Engineer: The target is a CxxH/CxxC protein from Solibacillus.
Target sequence: MYTTGREEKGLSFLLVFCLLQWVVDNISKIVNKFVEISEKKEGLKMKTYSCETHIDHALDMHVAETEQFPMMDFLSEEEKLSTTCSYCEQSATYVVSSK
Starting minibinder sequence: SMFEELRRRAYRLLDEDRNAAMLLLYAAMRAQGRPSLRSIMLMRELNRAESRRRARRIVDEIVDIMAAQ

The predicted pose of the binder on its target:
Amino acid sequence: MYTTGREEKGLSFLLVFCLLQWVVDNISKIVNKFVEISEKKEGLKMKTYSCETHIDHALDMHVAETEQFPMMDFLSEEEKLSTTCSYCEQSATYVVSSK
Amino acid sequence: SMFEELRRRAYRLLDEDRNAAMLLLYAAMRAQGRPSLRSIMLMRELNRAESRRRARRIVDEIVDIMAAQ
Repeated sequence: MYTTGREEKGLSFLLVFCLLQWVVDNISKIVNKFVEISEKKEGLKMKTYSCETHIDHALDMHVAETEQFPMMDFLSEEEKLSTTCSYCEQSATYVVSSK
Repeated sequence: SMFEELRRRAYRLLDEDRNAAMLLLYAAMRAQGRPSLRSIMLMRELNRAESRRRARRIVDEIVDIMAAQ
């Protein structure tokens, strides 16, 4: 599929380009507001636990709340047995936390 | 190309503010849909990368995954 036609490349380019441009244009504003919010939230460290189904949601929420990409790690087998996903009834597989 | 521009911007941000580079890459991958587990694990490795060369190789792999979709 490497040799795509101009129309395929043009449509994909337009969609991705618009989204990337919006991201680039807005990311500095988001980062600046996050620094201000983080200074107000000092002293609280939050951990979020997620299953395989909800790891992307957990990441999205952390980024939205903190304007930082979080630390992420796997739970041990013992931890999985005692930890429920924050978003459903499944066993958690991951922990997402502030750096 | 658009992905080459993304790569260049991510490289510049790695030198200045790694979190900003990671947010840019994450936003780009979410724009394409649900990120794959491999892309998420590469983001985790990018967070841990201790050298500029390793960080850039991880960025390359993330961008290559996005470009292949």
Both the structures and the binding effects discussed here are computed by models, and none of them is an experimental result. Trial 1 makes two mutations in the binder, M2W in helix 1 and A31Y in helix 2. What did the old residues do?

Analyst: Neither Met2 nor Ala31 has a steady contact with the target. The double mutant is a poorer predicted binder than the start, so the start remains the running best. Trp2 and Tyr31 find no steady contact either, but the modelled pose shifts. The binder's Asn19 loses its H-bond to the backbone of the target's Phe69, and Leu23 no longer packs on Val63. Tyr26 gains some contacts, which evidently don't compensate. Two bulky aromatics may disturb the fit from outside the interface, though the contacts can't say which one matters.

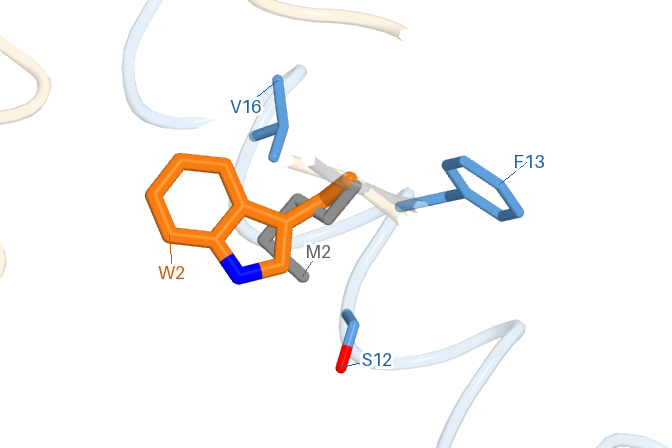
M2W, with the old side chain in gray, the new one in orange and the target's Ser12, Phe13 and Val16 in blue. Each close-up shows one of several predicted models, with close polar atoms joined by dashes; only those that persist from model to model count as bonds in the text.

Engineer: Trial 2 pairs L6A in helix 1 with A27R in helix 2. Is either residue at the interface?

Analyst: Not in the running best: Leu6 and Ala27 both lack steady target contacts. The pair is predicted to strengthen binding, and it becomes the running best. Ala6 still touches nothing on the target, while Arg27 forms a salt bridge with the target's Glu67. That new pairing of opposite charges is the likely reason, but L6A came along and its share is unknown.

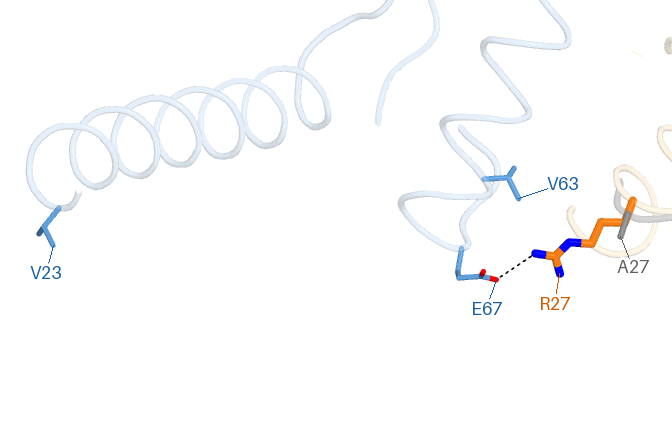
A27R beside the target's Val23, Val63 and Glu67.

Engineer: Trial 3 combines Y26K in helix 2 with N47Q in helix 3. What is at stake?

Analyst: Tyr26 packs on the target's Leu59 and Phe69, and H-bonds to Asp60 and to the backbone of Asp56. Asn47 H-bonds to the backbone of Pro70. With both mutations the design scores far below the running best, which stands. The model no longer settles on a pose it trusts, so no new contacts can be read. Lysine has no aromatic ring to lay against Leu59 and Phe69, which probably hurts; the part played by N47Q is unclear.

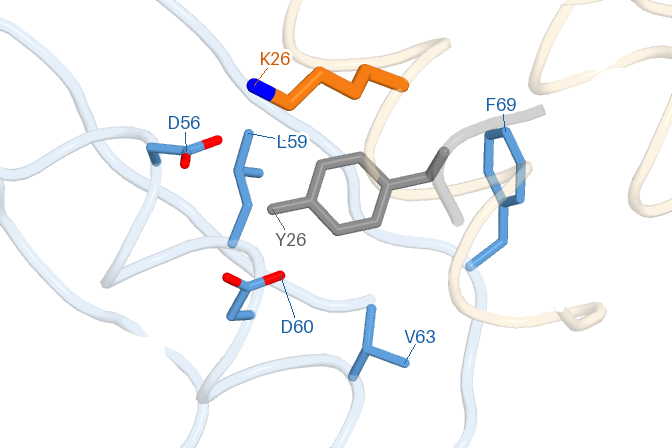
Y26K near the target's Asp56, Leu59, Asp60, Val63 and Phe69.

Engineer: Trial 4 tries Y26R, this time with R44D in helix 3. What does Arg44 do?

Analyst: It forms a salt bridge with the target's Asp73, packs on Met72 and H-bonds to that residue's backbone. Tyr26 has the contacts just described. The pair is predicted to be very harmful, and the running best is kept. Again the model gives no dependable pose. One likely problem is that Asp44 would set a negative charge near Asp73, where a positive one had been, but the trial can't separate this from the loss of Tyr26.

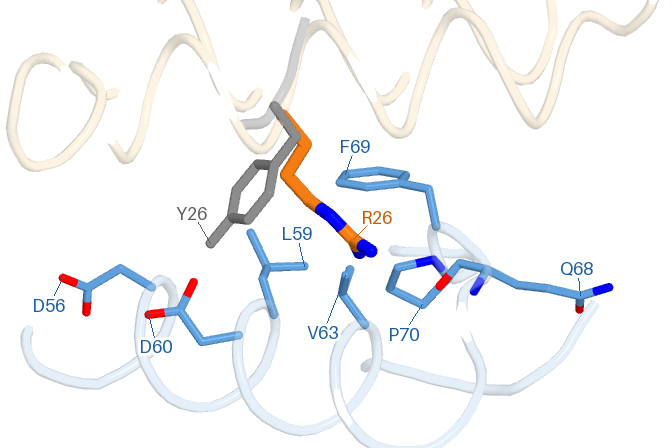
Y26R laid onto the earlier design's pose, with the target's Asp56, Leu59, Asp60, Val63, Gln68, Phe69 and Pro70.

Engineer: Trial 5 is a single mutation, L23Q, in helix 2. What surrounds that leucine?

Analyst: Leu23 packs on the target's Val63, Glu67, Gln68 and Phe69. Changing it alone makes the modelled interaction much weaker, so the running best is unchanged. No trustworthy pose remains. Glutamine is about as long as leucine but polar, so the likely cost is greasy contact with Val63 and Phe69. Since nothing else changed, the loss belongs to this position.

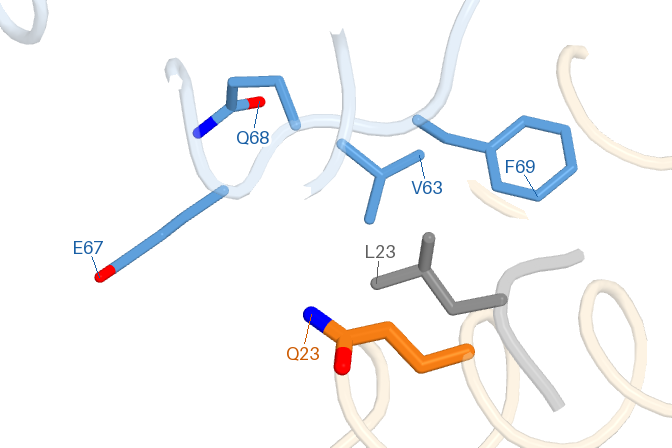
L23Q beside the target's Val63, Glu67, Gln68 and Phe69.

Engineer: Trial 6 replaces two arginines, with R34Y in a loop and R44I in helix 3. What did they hold?

Analyst: Arg34 forms a salt bridge with the target's Asp56, packs on Asp56 and Thr53, and H-bonds to the backbone of Glu52. Arg44 has its salt bridge with Asp73 and its contacts with Met72. The double mutant is a far poorer predicted binder, and the running best stays. Tyr34 still packs on Asp56, and Ile44 packs on Met72 and Phe74, but both salt bridges are gone. Packing alone probably can't replace two charge pairs, though the trial doesn't show which loss weighs more.

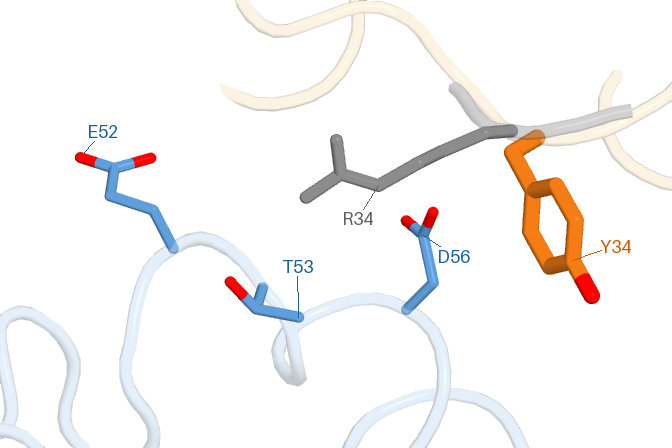
R34Y near the target's Glu52, Thr53 and Asp56.

Engineer: Trial 7 returns to position 27 with R27I, and adds L37A in helix 3. What do those residues touch?

Analyst: Arg27 holds the salt bridge with the target's Glu67, while Leu37 only grazes Tyr94. Together the mutations are predicted to weaken binding greatly, so neither is carried forward. The model finds no pose worth reading. Isoleucine has no charge to offer Glu67, which likely contributes; L37A could also matter.

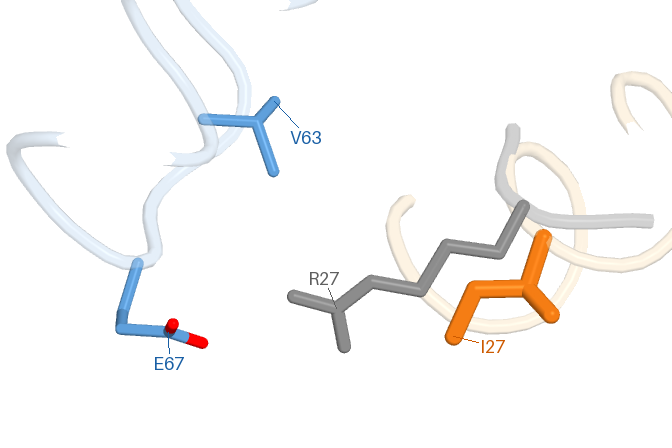
R27I laid onto the earlier design's pose, with the target's Val63 and Glu67.

Engineer: Trial 8 changes two helix 2 arginines to asparagine, R27N and R30N. What does Arg30 add?

Analyst: Arg30 makes a salt bridge with the target's Asp60, as Arg27 does with Glu67. Without the two, the design scores far below the running best, which is retained. Its pose can't be relied on. Asparagine is polar but uncharged, so the probable cost is the loss of positive charge facing two acidic residues. The effects of the two mutations can't be separated.

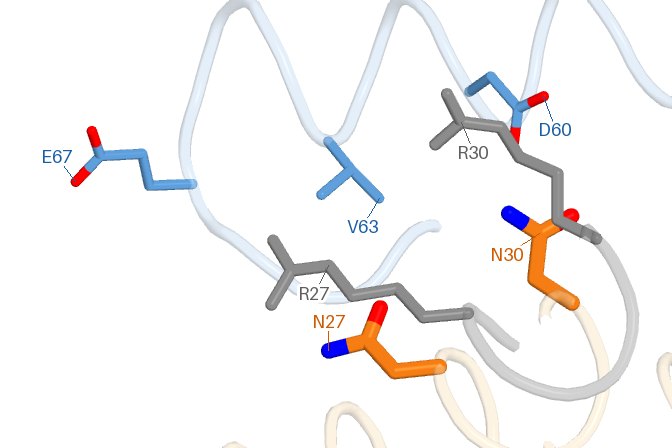
R30N and R27N near the target's Asp60, Val63 and Glu67.

Engineer: Trial 9 puts tyrosines at two arginine positions, R30Y in helix 2 and R48Y in helix 3. What were those arginines doing?

Analyst: Each has a salt bridge, Arg30 with the target's Asp60 and Arg48 with Asp73. The pair is predicted to be severely harmful, and the running best holds. No confident placement comes out of the model. Tyrosine brings an aromatic ring but no positive charge for these aspartates, a plausible reason for the drop, with the blame shared between two positions.

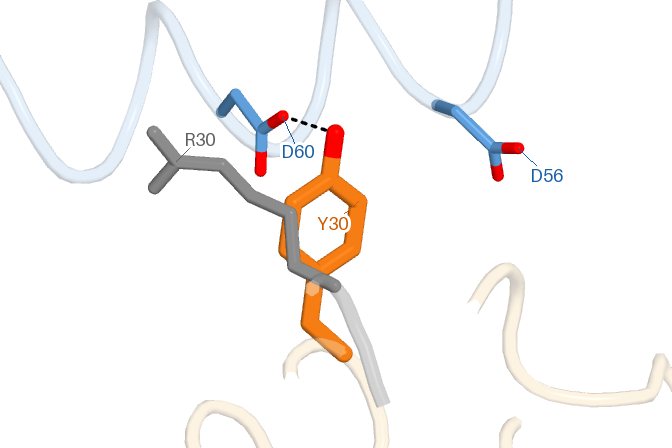
R30Y beside the target's Asp56 and Asp60.

Engineer: Trial 10 joins N19R in helix 2 with R34P in the loop. What does Asn19 contribute?

Analyst: Asn19 H-bonds to the backbone of the target's Glu67 and Phe69 and packs on Gln68. Arg34 has its contacts with Glu52, Thr53 and Asp56. The modelled interaction gets much weaker, leaving the running best in place. Arg19 keeps only the H-bond to the backbone of Phe69, and Pro34 just brushes Asp56. Nearby, Leu23 stops packing on Phe69 and Arg27 loses its salt bridge with Glu67. Proline can't supply the charge that Arg34 gave to Asp56, which probably explains part of the loss.

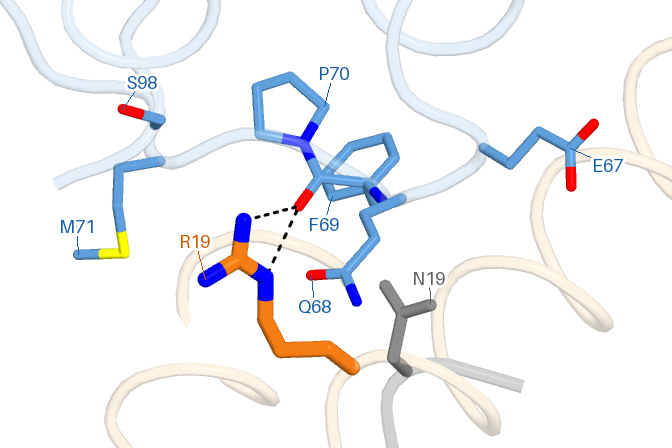
N19R near the target's Glu67, Gln68, Phe69, Pro70, Met71 and Ser98.

Engineer: Trial 11 makes R30K in helix 2 and S51D in a loop. How do the old residues sit?

Analyst: Arg30 has the salt bridge with the target's Asp60; Ser51 has no steady contact. This pair is predicted to be helpful, and it becomes the running best. Lys30 keeps the salt bridge and also packs on Asp60, while Asp51 still touches nothing on the target. Elsewhere, Met41 begins packing on Tyr94, and Arg34 loses its H-bond to the backbone of Glu52. Lysine preserves the positive charge, which fits the surviving salt bridge, but the contacts don't fully explain the gain or rule out a role for S51D.

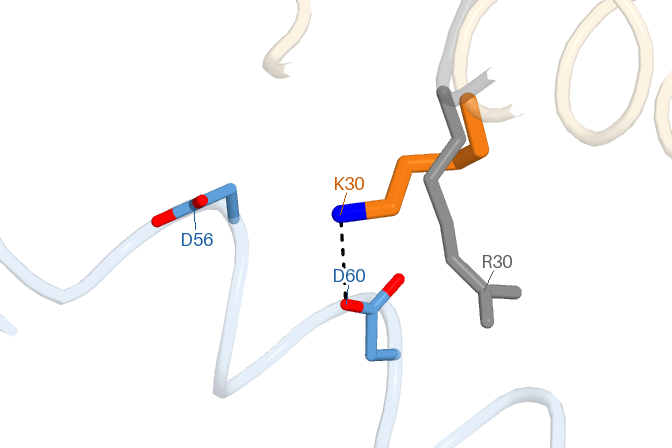
R30K beside the target's Asp56 and Asp60.

Engineer: Trial 12 tests Y26W on its own. What does Tyr26 touch by now?

Analyst: It packs on the target's Leu59, Val63 and Phe69, and H-bonds to Asp60 and to the backbone of Asp56. The mutant is a better predicted binder and takes over as the running best. Trp26 gives up the H-bond to the backbone of Asp56 but keeps the one to Asp60, and it packs on Leu59, Asp60, Val63 and Phe69. Tryptophan's larger aromatic surface likely suits this mostly greasy patch.

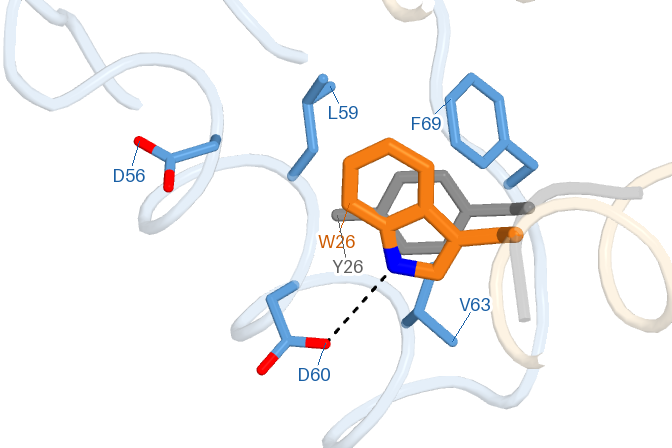
Y26W near the target's Asp56, Leu59, Asp60, Val63 and Phe69.

Engineer: Trial 13 goes to helix 3 with M41F and R44P. What do those two residues hold?

Analyst: Met41 packs on the target's Met72, Phe74 and Tyr94. Arg44 packs on Met72 and Phe74, H-bonds to the backbone of Met72 and pairs with Asp73. The double mutant scores far below the running best, which is kept. The model offers no reliable pose. Proline lacks the charge that Arg44 gives to Asp73 and often disrupts helices, so R44P is a likely contributor; M41F can't be judged from this trial.

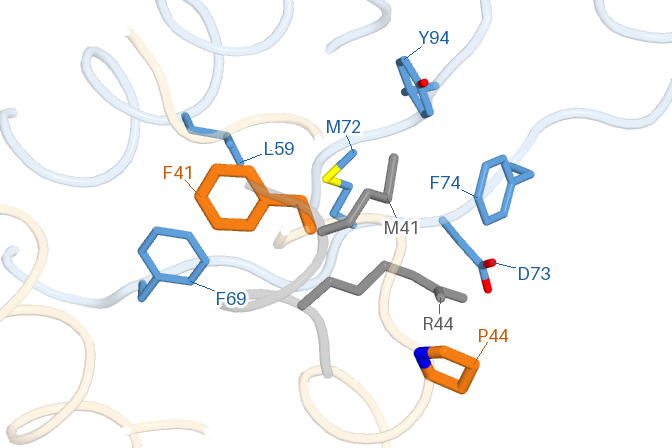
M41F and R44P laid onto the earlier design's pose, with the target's Leu59, Phe69, Met72, Asp73, Phe74 and Tyr94.

Engineer: Trial 14 restores two earlier residues, W26Y and K30R, but leaves Asp51 in place. What would be given up?

Analyst: Trp26 has the packing and Asp60 H-bond just described, and Lys30 packs on Asp60 and forms a salt bridge with it. Reverting both is predicted to weaken binding greatly, so Trp26 and Lys30 stay. Tyr26 recovers its H-bond to the backbone of Asp56, and Arg30 forms salt bridges with both Asp56 and Asp60. However, Tyr26 doesn't pack on Val63, and Met41 loses Tyr94. The smaller aromatic may account for part of the drop, but extra salt bridging clearly doesn't guarantee a better prediction.

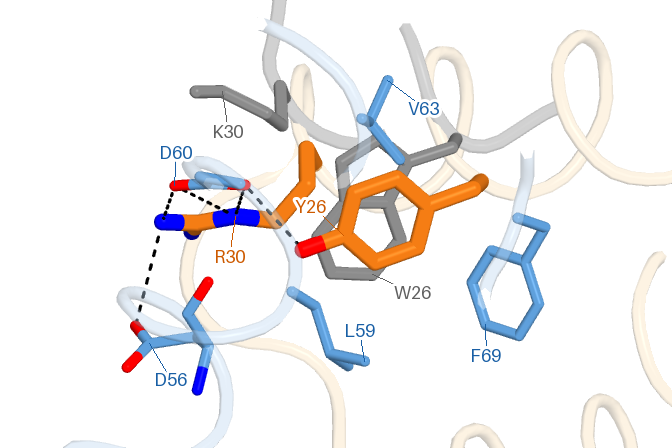
W26Y and K30R near the target's Asp56, Leu59, Asp60, Val63 and Phe69.

Engineer: Trial 15 is L23D alone. What does Leu23 touch in this design?

Analyst: It packs on the target's Val63, Glu67 and Phe69. The mutation is predicted to be very harmful, and the running best remains. No believable pose survives. Aspartate is polar, like the glutamine of trial 5, and its negative charge also suits a site beside Glu67 poorly.

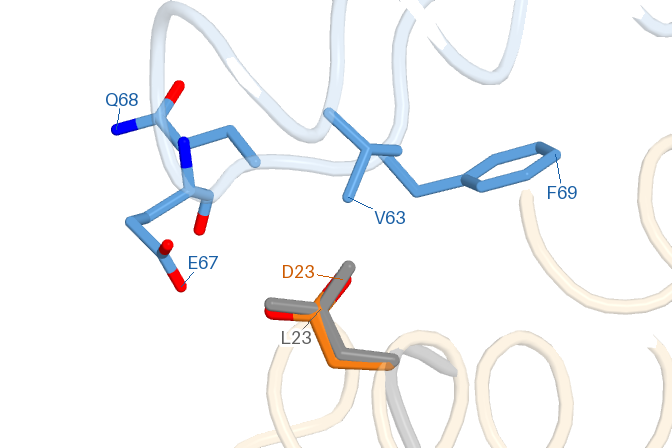
L23D laid onto the earlier design's pose, with the target's Val63, Glu67, Gln68 and Phe69.

Engineer: Trial 16 swaps both arginines for smaller polar residues, R34N and R44T. What are their current contacts?

Analyst: Arg34 packs on and forms a salt bridge with the target's Asp56, and H-bonds to the backbone of Thr53. Arg44 pairs with Asp73, packs on Met72 and Phe74, and H-bonds to the backbone of Met72. The pair is a poorer predicted binder, so the running best doesn't change. Asn34 and Thr44 make only glancing contact with Asp56 and Met72. Lys30 picks up a salt bridge with Asp56, but that evidently doesn't make up for the two lost charges.

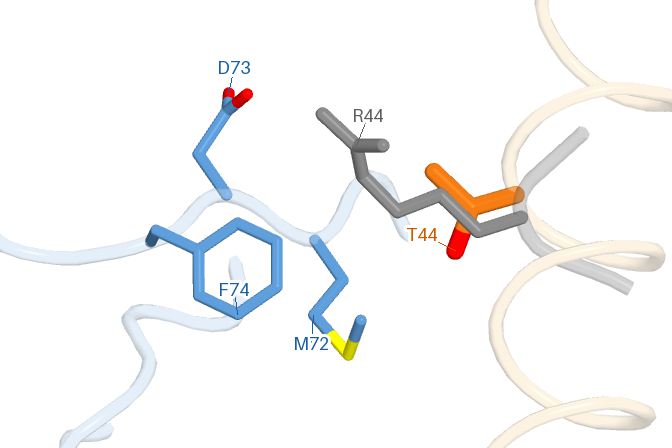
R44T beside the target's Met72, Asp73 and Phe74.

Engineer: Trial 17 changes one helix 3 residue, N47M. What does Asn47 do?

Analyst: It H-bonds to the target's Lys99 and to the backbone of Pro70. The mutation is predicted to be harmless, scoring about level with the running best, which is kept as it is. Met47 packs on Phe69 and Lys99 instead. Greasy packing seems to offset the lost H-bonds.

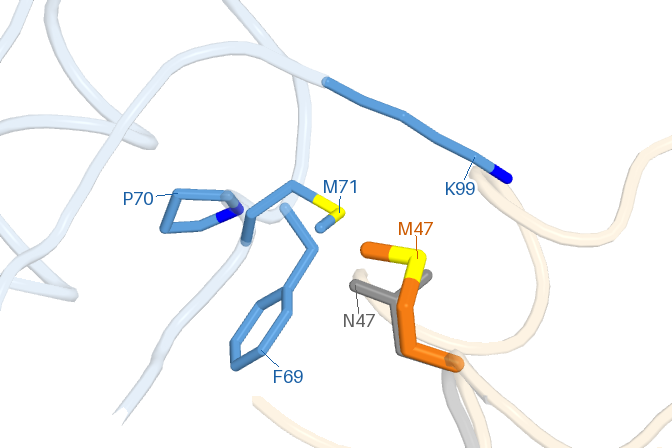
N47M near the target's Phe69, Pro70, Met71 and Lys99.

Engineer: Which design is the overall best, and how does it compare with the start?

Analyst: It is the design from trial 12, carrying L6A, A27R, R30K, S51D and Y26W. It is predicted to bind far better than the start.
Final binder sequence: SMFEEARRRAYRLLDEDRNAAMLLLWRAMKAQGRPSLRSIMLMRELNRAEDRRRARRIVDEIVDIMAAQ

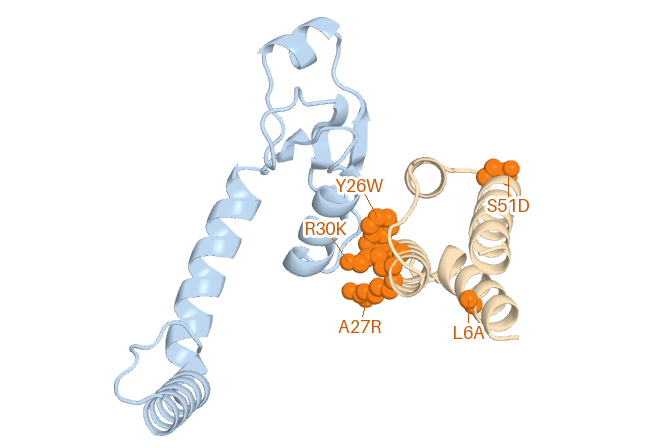
The whole final complex, with the target in pale blue, the binder in pale orange and the side chains that differ from the start as orange spheres.

Engineer: What, then, does this target want from a binder?

Analyst: The predictions favor a greasy center ringed by positive charge. At position 26, use a large aromatic: tryptophan beats tyrosine in the one clean comparison, and the trials with lysine or arginine there fail. Keep leucine at 23, against Val63 and Phe69, since both polar replacements fail on their own.

Around that center, put positive charge opposite the target's acidic residues: arginine at 27 for Glu67, lysine at 30 for Asp60, arginine at 34 for Asp56 and arginine at 44 for Asp73. Every trial that removes one of these charges does worse, but always alongside another mutation, so their separate weights are uncertain. So is the preference for lysine over arginine at 30.

Asn19 is worth keeping for its H-bonds to the target's backbone, though it was only changed together with Arg34. Position 47 is more forgiving, as asparagine and methionine come out about even. Avoid polar residues at 23, uncharged or acidic ones at the arginine positions, and bulky additions away from the interface without checking that the pose holds.